# Editing a nanobody against a nucleotidyl transferase domain protein

The target is a polymerase nucleotidyl transferase domain-containing protein from Actinomycetes, and the sequence used may be a single domain of it.

Target sequence: MSVVTVESEALRDLLRAHRLVIDQLLHRYGATHPRLIGSVSRGDATAASDIDLMVDLLPGHGNPLFRVAGLSEELTEALGHRVDVVTPDLLRENVSLTALRDARPL

Starting nanobody (VHH): QLQLVESGGGLVQAGGSMRLSCAASGTRLPALVGWHRQAPGKQRELVAKILNRITNYDDSVKGRFTISRDNTKNTVYLQMNSLKVEDTAVYYCAAISVLLGGEGYWGQGTQVTVSS

Folding the sequences together gives this model.
């Protein structure tokens, strides 16, 4: 079905409105190719949904766990809504291939 | 200031289950949170960690323990199933927050005792 919830549209609008600060934070942490996954990407987010953002990490920018944690925290602060940052490498045992199939470029 | 408070420990028979909670206060629960344990006479060791929705476990607890988070309650949980006497330890919640300067934060610990 093509029904997009009001919450999904609002979160997509929030991301568009903050694109400049998102890009600045991505650059600071050496992160590239941002794409939405999960409920916001599928269009079925609810009031309780987080924004799930997948990125690729450039090499040579420090510990990947701390970079993902820091980027998540700073994006959450900047947007006023929880942003969970993930990478393909960190997802190997814990995320279904369905999440990758649903990815939507930011 | 970020404060972490563990709860849910106690005495349980081998084969039993127990859930530990780590409630954060003062700030939002950080993205990277872990459970550690320290058995008598041993060094503290990482048991499980969660980064956003991604989990990782020490081999000794895989399949028996599950870490999870509830951001609406600002809490991380450790569900412990099929407990063994070897799981007896003080369990600590720990987090690192980039927004708070990258410092490590620890709770006070909660005792888990598994009797045979």
């Amino acid at each position: 079905m093509s029904v997009v919830t009001v919450e999904s549209e609002a979160l997509r609008d929030l991301l568009r409105a903050h694109r400049l600060v998102i890009d600045q934070l991505l650059h600071r942490y050496g992160a590239t190719h941002p794409r939405l996954i999960g409920s916001v990407s599928r269009g079925d987010a609810t009031a309780a949904s987080d924004i799930d953002l997948m990125v690729d990490l450039l090499p040579g920018h420090g510990n990947p766990l701390f970079r993902v944690a820091g980027l998540s925290e700073e994006l959450t602060e900047a947007l006023g809504h929880r942003v969970d940052v993930v990478t393909p490498d960190l997802l190997r045992e814990n995320v279904s291939l369905t999440a990758l199939r649903d990815a939507r470029p930011l | 200031q970020l404060q972490l408070v563990e709860s849910g420990g106690g005495l349980v028979q081998a084969g039993g289950s127990m859930r530990l909670s780590c409630a954060a206060s003062g700030t939002r629960l950080p993205a990277l949170v872990g459970w550690h344990r320290q058995a008598p006479g041993k060094q503290r060791e990482l048991v499980a960690k969660i980064l956003n929705r991604i989990t990782n476990y020490d081999d000794s607890v895989k399949g028996r323990f599950t870490i999870s988070r509830d951001n609406t309650k600002n809490t991380v949980y450790l569900q412990m199933n099929s407990l063994k006497v070897e799981d007896t330890a003080v369990y600590y919640c720990a987090a690192i927050s980039v927004l708070l300067g990258g410092e490590g934060y620890w709770g006070q610990g909660t005792q888990v005792t598994v009797s045979s």

All structures and outcomes here are computed rather than measured, with effects on binding judged from the interfaces of predicted complexes. Residues are numbered sequentially along each chain, not by an antibody scheme.

The starting design engages the target with all three CDR loops. Binder Ala31, Leu32, Leu51, Ile96 and Val98 cover a largely nonpolar helical surface formed by target Leu65, Phe66, Val68, Ala69 and Gly70. Further along, target Glu73 makes hydrogen bonds with the binder's backbone, and target Thr76 meets binder Arg28. In CDR2, Asn52 hydrogen-bonds to target Ser72 and Val85, Arg53 forms a salt bridge with target Asp52, and Ile54 rests on target Leu90, Leu91 and Asn94.

Each mutant is made from the best design so far, called the incumbent, and compared with it. All edits are in the binder.

1. R28K, T55N and L99N together are predicted to be strongly damaging. In the incumbent, Arg28 lies against target Thr76, Thr55 hydrogen-bonds to target Asn94, and Leu99 meets target Glu73 through both packing and a backbone hydrogen bond. The mutant cannot be placed reliably on the target, so its contacts are unknown. The starting design stays.

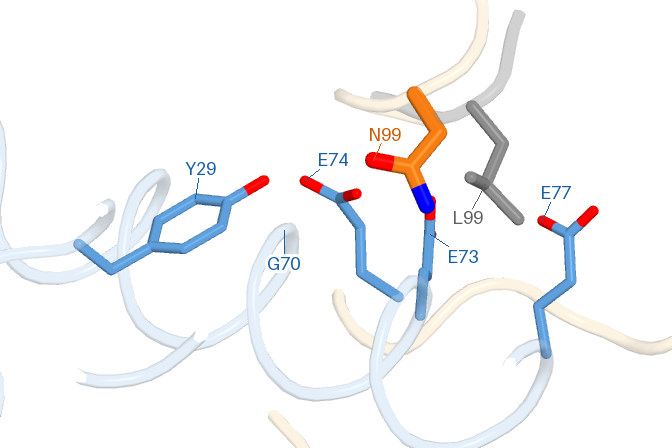
L99N near target Gly70, Glu73, Glu74 and Glu77, with the old side chain gray, the new one orange and target residues blue. Throughout, dashed lines are the polar contacts of just the one model drawn; the discussion ignores those that don't recur across predictions.

2. With R28F, L29I and L99R, predicted affinity is lower. The edits replace the side chains lying on target Thr76 and Glu73, and reshape one that only grazes target Arg82. Arginine might seem suited to the target's glutamates, but no dependable pose emerges to show such a pairing.

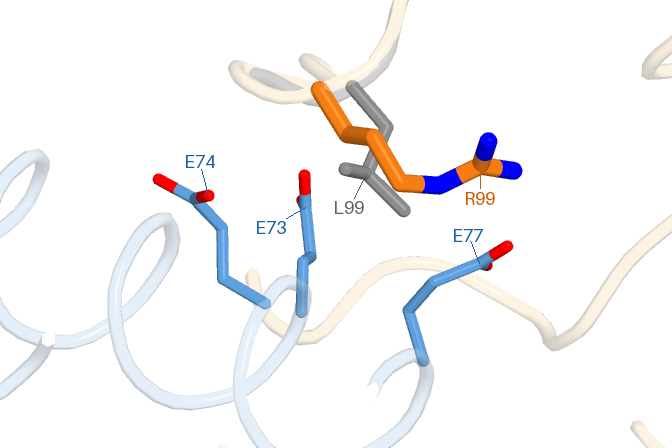
L99R beside target Glu73, Glu74 and Glu77.

3. The CDR2 edits L51W, N52I and T55H are predicted to be damaging. The incumbent's Leu51 sits on target Leu65, Val68 and Ala69, while its Asn52 and Thr55 supply hydrogen bonds. Packing and polar contacts are altered at once, and the binding mode becomes uncertain, so no single edit can be blamed.

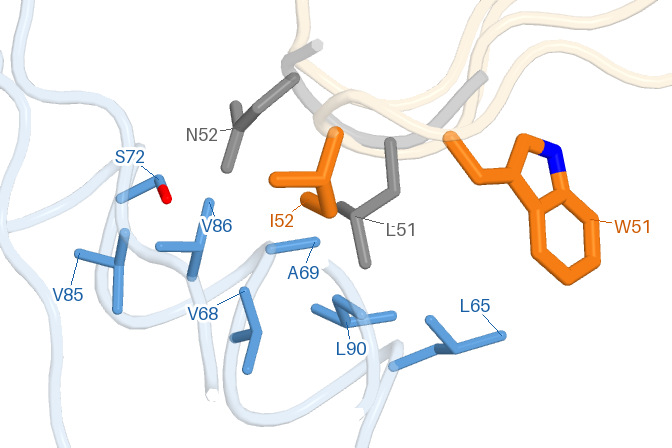
N52I and L51W among target Leu65, Val68, Ala69, Ser72 and Val85.

4. Combining L51F, N52V and V98W gives much lower predicted affinity. Valine cannot make the side-chain hydrogen bonds of binder Asn52, and tryptophan adds considerable bulk where binder Val98 lies close against target Gly70. Either could matter, but the modelled complex is too uncertain to tell.

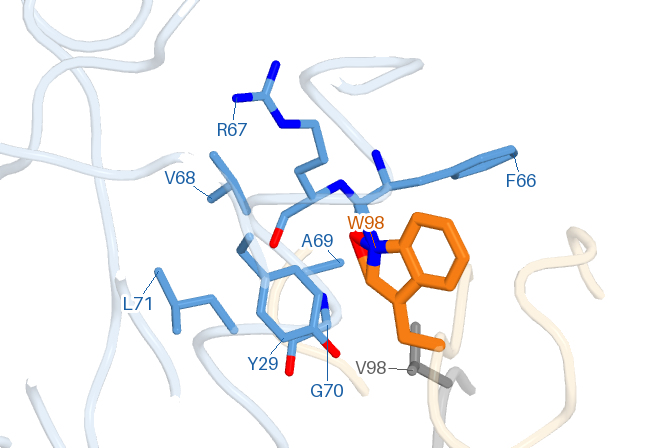
V98W near target Tyr29, Phe66, Ala69 and Gly70.

5. A31I, L51V and N52H are predicted to be severely damaging. Binder Ala31 and Leu51 both touch target Ala69, and both become beta-branched residues, which carry their bulk near the backbone. That may fit the helix poorly, although there is no trustworthy pose to confirm it or to show what histidine does.

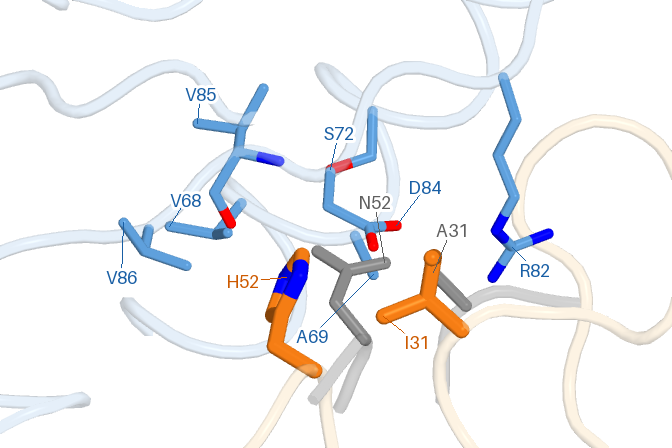
N52H and A31I with target Ala69, Ser72, Asp84 and Val85.

6. L29I, A31S and I54F are predicted to be advantageous. Binder Phe54 keeps the contact with target Leu90 and reaches Leu65 in place of Leu91 and Asn94, so its ring plausibly spans neighbouring hydrophobic patches. Binder Ser31 still rests on target Ala69 but loses the backbone hydrogen bond to Glu73, and binder Ile29 remains at the fringe of target Arg82. The credit belongs to the set, and this mutant becomes the incumbent.

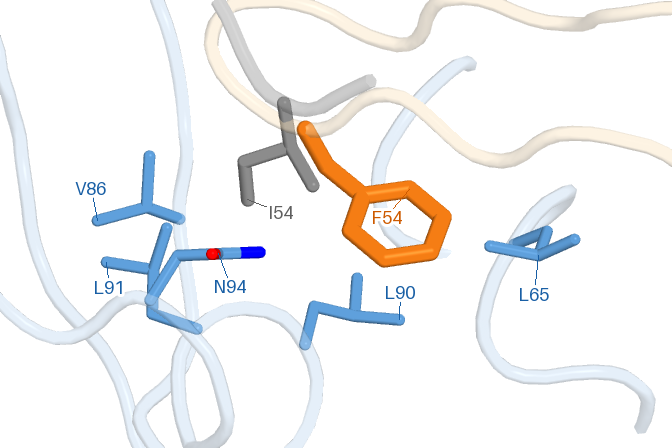
I54F among target Leu65, Val86, Leu90, Leu91 and Asn94.

7. For N52S, L99P and E103Q, predicted affinity is far lower. Serine shortens the side chain that reaches target Ser72 and Val85, and proline alters a backbone that hydrogen-bonds to target Glu73. Binder Glu103 has no lasting contact to lose. With no reliable placement of the mutant, the cause stays open.

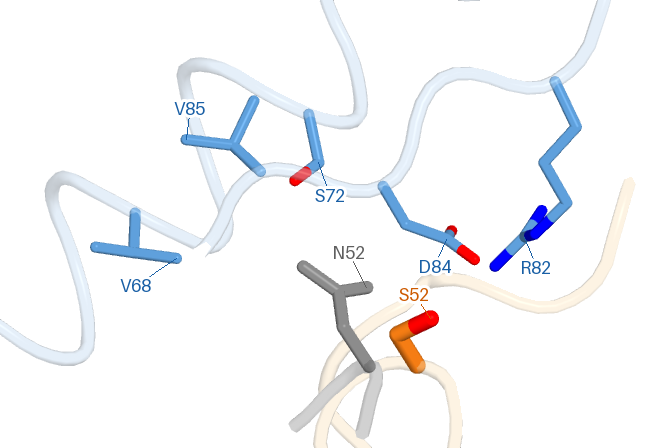
N52S near target Ser72, Asp84 and Val85.

8. The mutant carrying I29D, P30K and I96Y has much lower predicted affinity. Binder Ile29 and Pro30 only brush the target, while binder Ile96 leans on target Phe66. Adding charges and removing a proline could disturb the shape of CDR1, but the pose is unresolved and the tyrosine's effect cannot be separated.

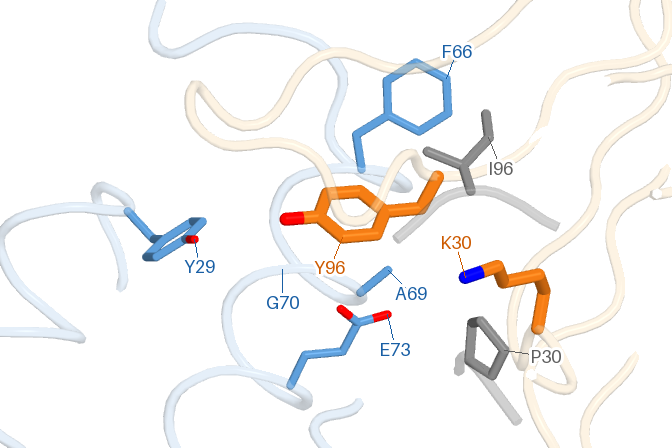
I96Y and P30K with target Phe66, Ala69, Gly70 and Glu73.

9. S97N with L99S is predicted to be damaging. Binder Ser97 hydrogen-bonds to target Glu73, whereas asparagine hardly reaches it. The new Ser99 exchanges packing on that glutamate for a hydrogen bond. The nanobody shifts, bringing its Val98 onto target Phe66 and taking its Phe54 off target Leu65. The new contacts apparently do not repay the losses.

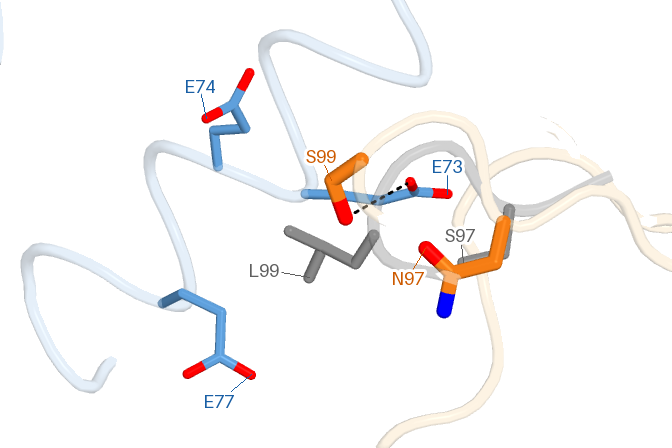
L99S and S97N beside target Glu73, Glu74 and Glu77.

10. With L51Y, N52T and I96Y, predicted affinity is higher. Binder Tyr51 retains leucine's contacts with target Leu65, Val68 and Ala69, extends to Val85 and Leu90, and hydrogen-bonds to the backbones of Val68 and Val85. Tyrosine seems to suit this site because its ring covers nonpolar side chains while its hydroxyl can satisfy the main chain. Binder Thr52 gives up asparagine's hydrogen bonds but stays on target Asp84, and binder Tyr96 touches target Ala69 as well as Phe66. As the pose adjusts, binder Leu32 gains target Leu65 and Ala69, binder Phe54 trades target Leu65 for Val86, and binder Arg28 and Ser31 lose packing. All three edits are carried forward.

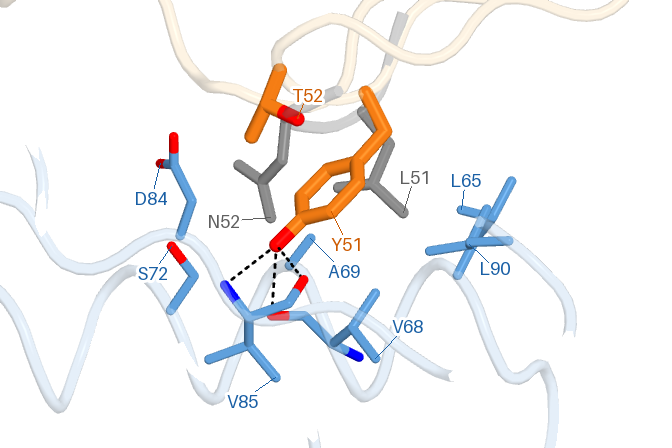
L51Y and N52T among target Leu65, Val68, Ala69, Asp84, Val85 and Leu90.

11. P30A and L99P lower the predicted affinity. Binder Pro99 rests on target Glu74 where leucine rested on Glu73, and binder Ala30 makes only glancing contact. CDR1 gains hydrogen bonds to target Arg82 and Ser72 and packing on Thr76. In CDR3, however, Tyr96 leaves target Ala69, and Val98 loses target Gly70 and its backbone bond to Glu73. These mixed changes offer no clear cause.

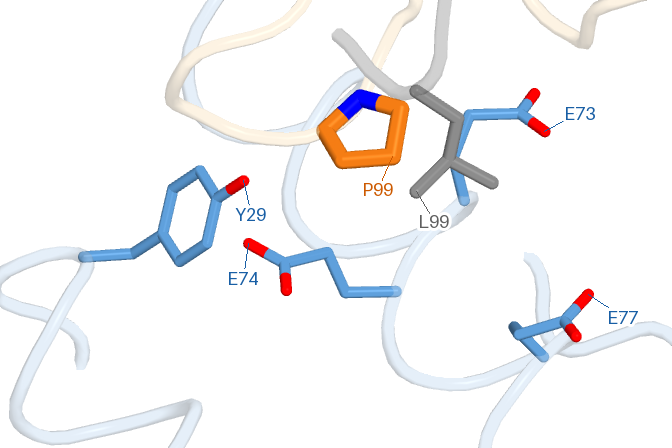
L99P near target Tyr29, Glu73, Glu74 and Glu77.

12. P30A with E103L is predicted to be tolerated, leaving affinity about the same. Binder Ala30 just skims target Arg82, and binder position 103 has no steady contact before or after. Binder Ile29 and Ser31 gain hydrogen bonds to target Arg82, the serine also to target Ser72, so extra bonds need not improve a prediction. The incumbent is retained.

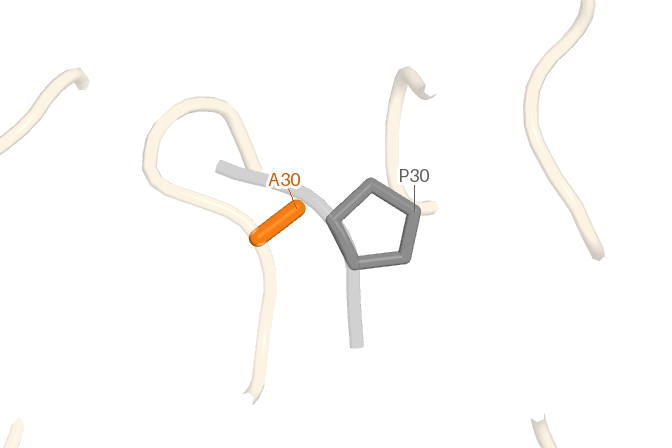
P30A, with no target residue close enough to be drawn.

13. R28S, L32D and Y51N are predicted to be highly damaging. Binder Asp32 keeps target Ala69 but loses Leu65 and Phe66, and binder Asn51 retains none of tyrosine's packing or hydrogen bonds. The nanobody shifts, drawing its His36 and Leu46 into contact and pulling its Phe54 off target Leu90 and Leu91. Ser28 removes a positive charge near target Arg82, but any relief is probably outweighed by putting small polar groups on a hydrophobic surface.

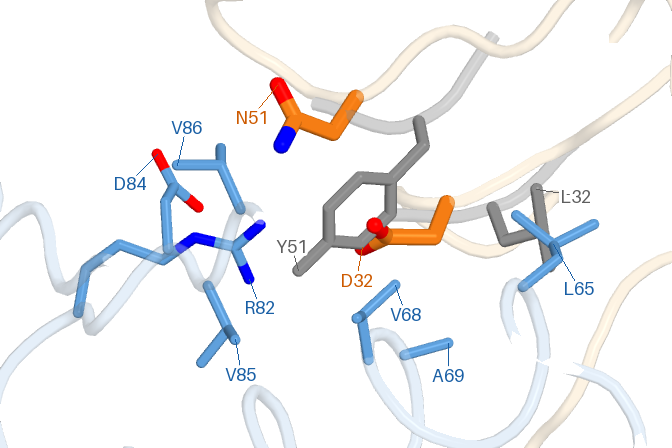
Y51N and L32D with target Leu65, Val68, Ala69, Asp84 and Val85.

14. L99P and E103L together are predicted to be advantageous. Neither new side chain holds a contact with the target. In CDR1, Arg28 regains target Thr76, the Ile29 backbone bonds to target Arg82, and Ser31 bonds to target Ser72, while CDR3 loses hydrogen bonds to target Glu73 and packing on Gly70. Mutant 11 shows a similar exchange, so contacts do not explain the gain. Neither edit helps when paired with P30A, which suggests a dependence on context, perhaps through loop shape. This mutant is the new incumbent.

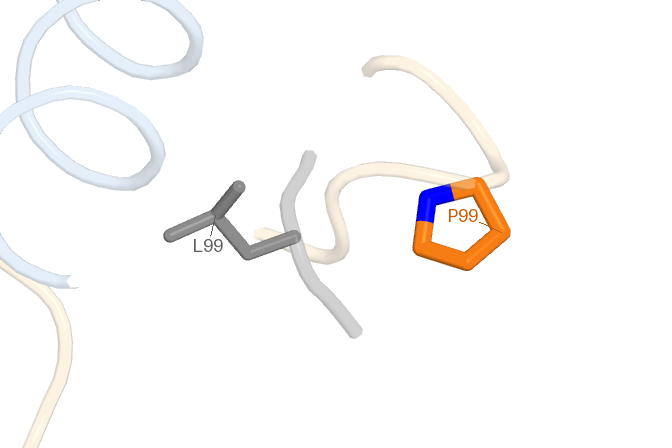
L99P, with the old binder laid onto the new pose and no target residue near enough to be drawn.

15. With R53L, G101W and G102I, predicted affinity is much lower. Binder Leu53 cannot keep the salt bridge to target Asp52, and binder Phe54 loses target Leu91. Both glycines lay at the edge of target Phe66; the tryptophan now presses against it, while the isoleucine finds no partner. The lost charge pair is a likely cost, and replacing glycines may also strain CDR3.

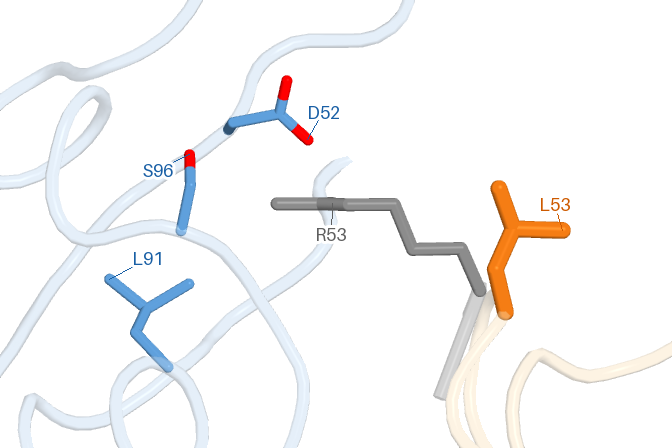
R53L near target Asp52, Leu91 and Ser96.

16. S31G, V98G and G101D are predicted to be strongly damaging. Binder Gly31 keeps a backbone bond to target Glu73 but forfeits serine's hydrogen bonds to target Ser72, Arg82 and Asp84. Binder Gly98 loses valine's packing on target Glu73 and Glu74, and binder Asp101 adds no firm contact. Removing working side chains, and possibly loosening both loops, could account for the drop.

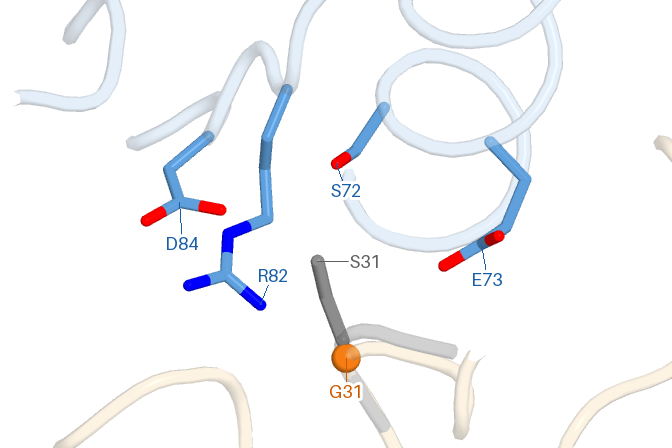
S31G with target Ser72, Glu73, Arg82 and Asp84.

17. R28F, S31A and Y51L give far lower predicted affinity. Besides replacing the arginine on target Thr76, they restore the starting residues at binder positions 31 and 51, removing hydroxyls from both. The result fits a role for their hydrogen bonds, although the mutant has no credible pose to inspect.

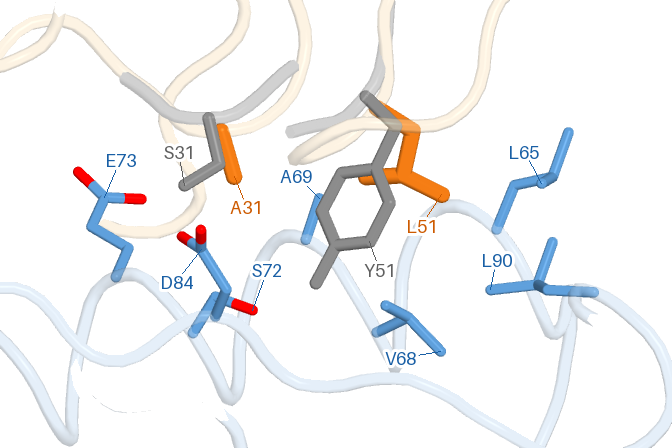
Y51L and S31A among target Leu65, Val68, Ala69, Ser72 and Asp84.

18. R28Y, Y51V and T52Y are predicted to be severely damaging. Valine lacks the reach and hydroxyl of binder Tyr51, and a large ring replaces the compact threonine on target Asp84. A tyrosine one position along appears to be no substitute, but the binding geometry is too uncertain to say why.

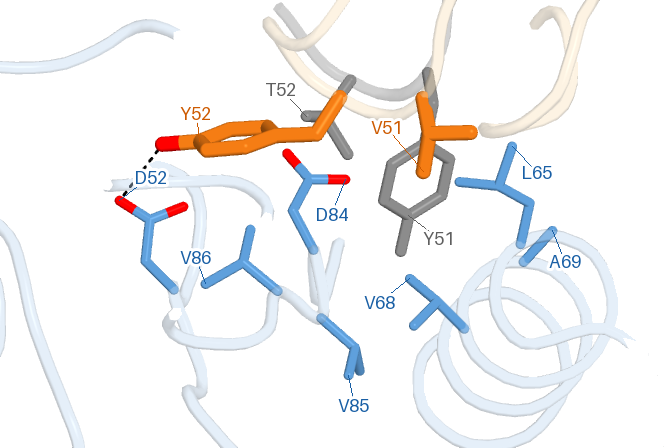
Y51V and T52Y near target Asp52, Leu65, Val68, Asp84 and Val85.

19. For R28G with R53I, predicted affinity is lower. Binder Gly28 no longer touches target Thr76, and binder Ile53 loses the salt bridge to target Asp52. As in mutant 15, a hydrophobic residue at position 53 accompanies a decline, which points to the charge pair without isolating it. The incumbent stands.

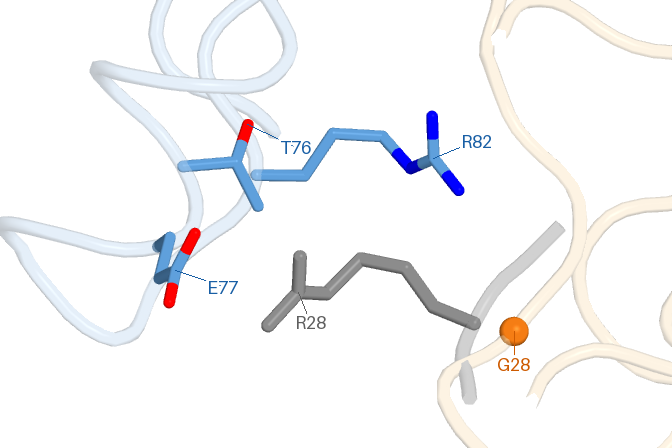
R28G beside target Thr76, Glu77 and Arg82.

The best design overall is mutant 14, whose predicted affinity is much higher than that of the start and whose interface is modelled with confidence. It carries L29I, A31S, L51Y, N52T, I54F, I96Y, L99P and E103L.

Final nanobody: QLQLVESGGGLVQAGGSMRLSCAASGTRIPSLVGWHRQAPGKQRELVAKIYTRFTNYDDSVKGRFTISRDNTKNTVYLQMNSLKVEDTAVYYCAAYSVPLGGLGYWGQGTQVTVSS

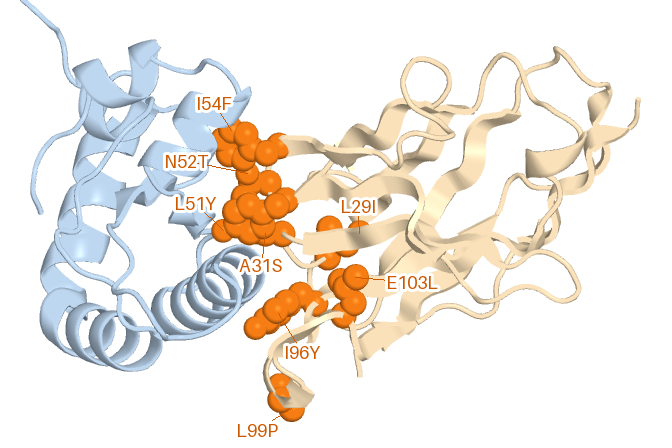
The whole final complex, with the target pale blue, the binder pale orange and side chains that differ from the start as orange spheres.

Against this target, the predictions favor hydrophobic and aromatic cover of the surface around target Leu65, Phe66, Ala69 and Leu90. Binder Leu32 and Phe54 provide nonpolar packing, while binder Tyr51 and Tyr96 combine ring packing with hydrogen bonds to the target backbone. Around this core, they favor a small hydroxyl side chain at binder position 31 for target Ser72, Arg82 and Asp84, a compact residue at 52, a positive one at 53 for target Asp52, and a valine-sized one at 98 against the helix. Binder Pro99 and Leu103 are favored as a pair, with no direct contact to explain it.

The predictions disfavor designs that shrink binder Tyr51, put a charge at 32, strip the hydroxyl from 31, make 53 hydrophobic, or replace the CDR3 glycines with bulky or acidic residues. Because every mutant combines edits, each of these preferences is an inference about a position in its context.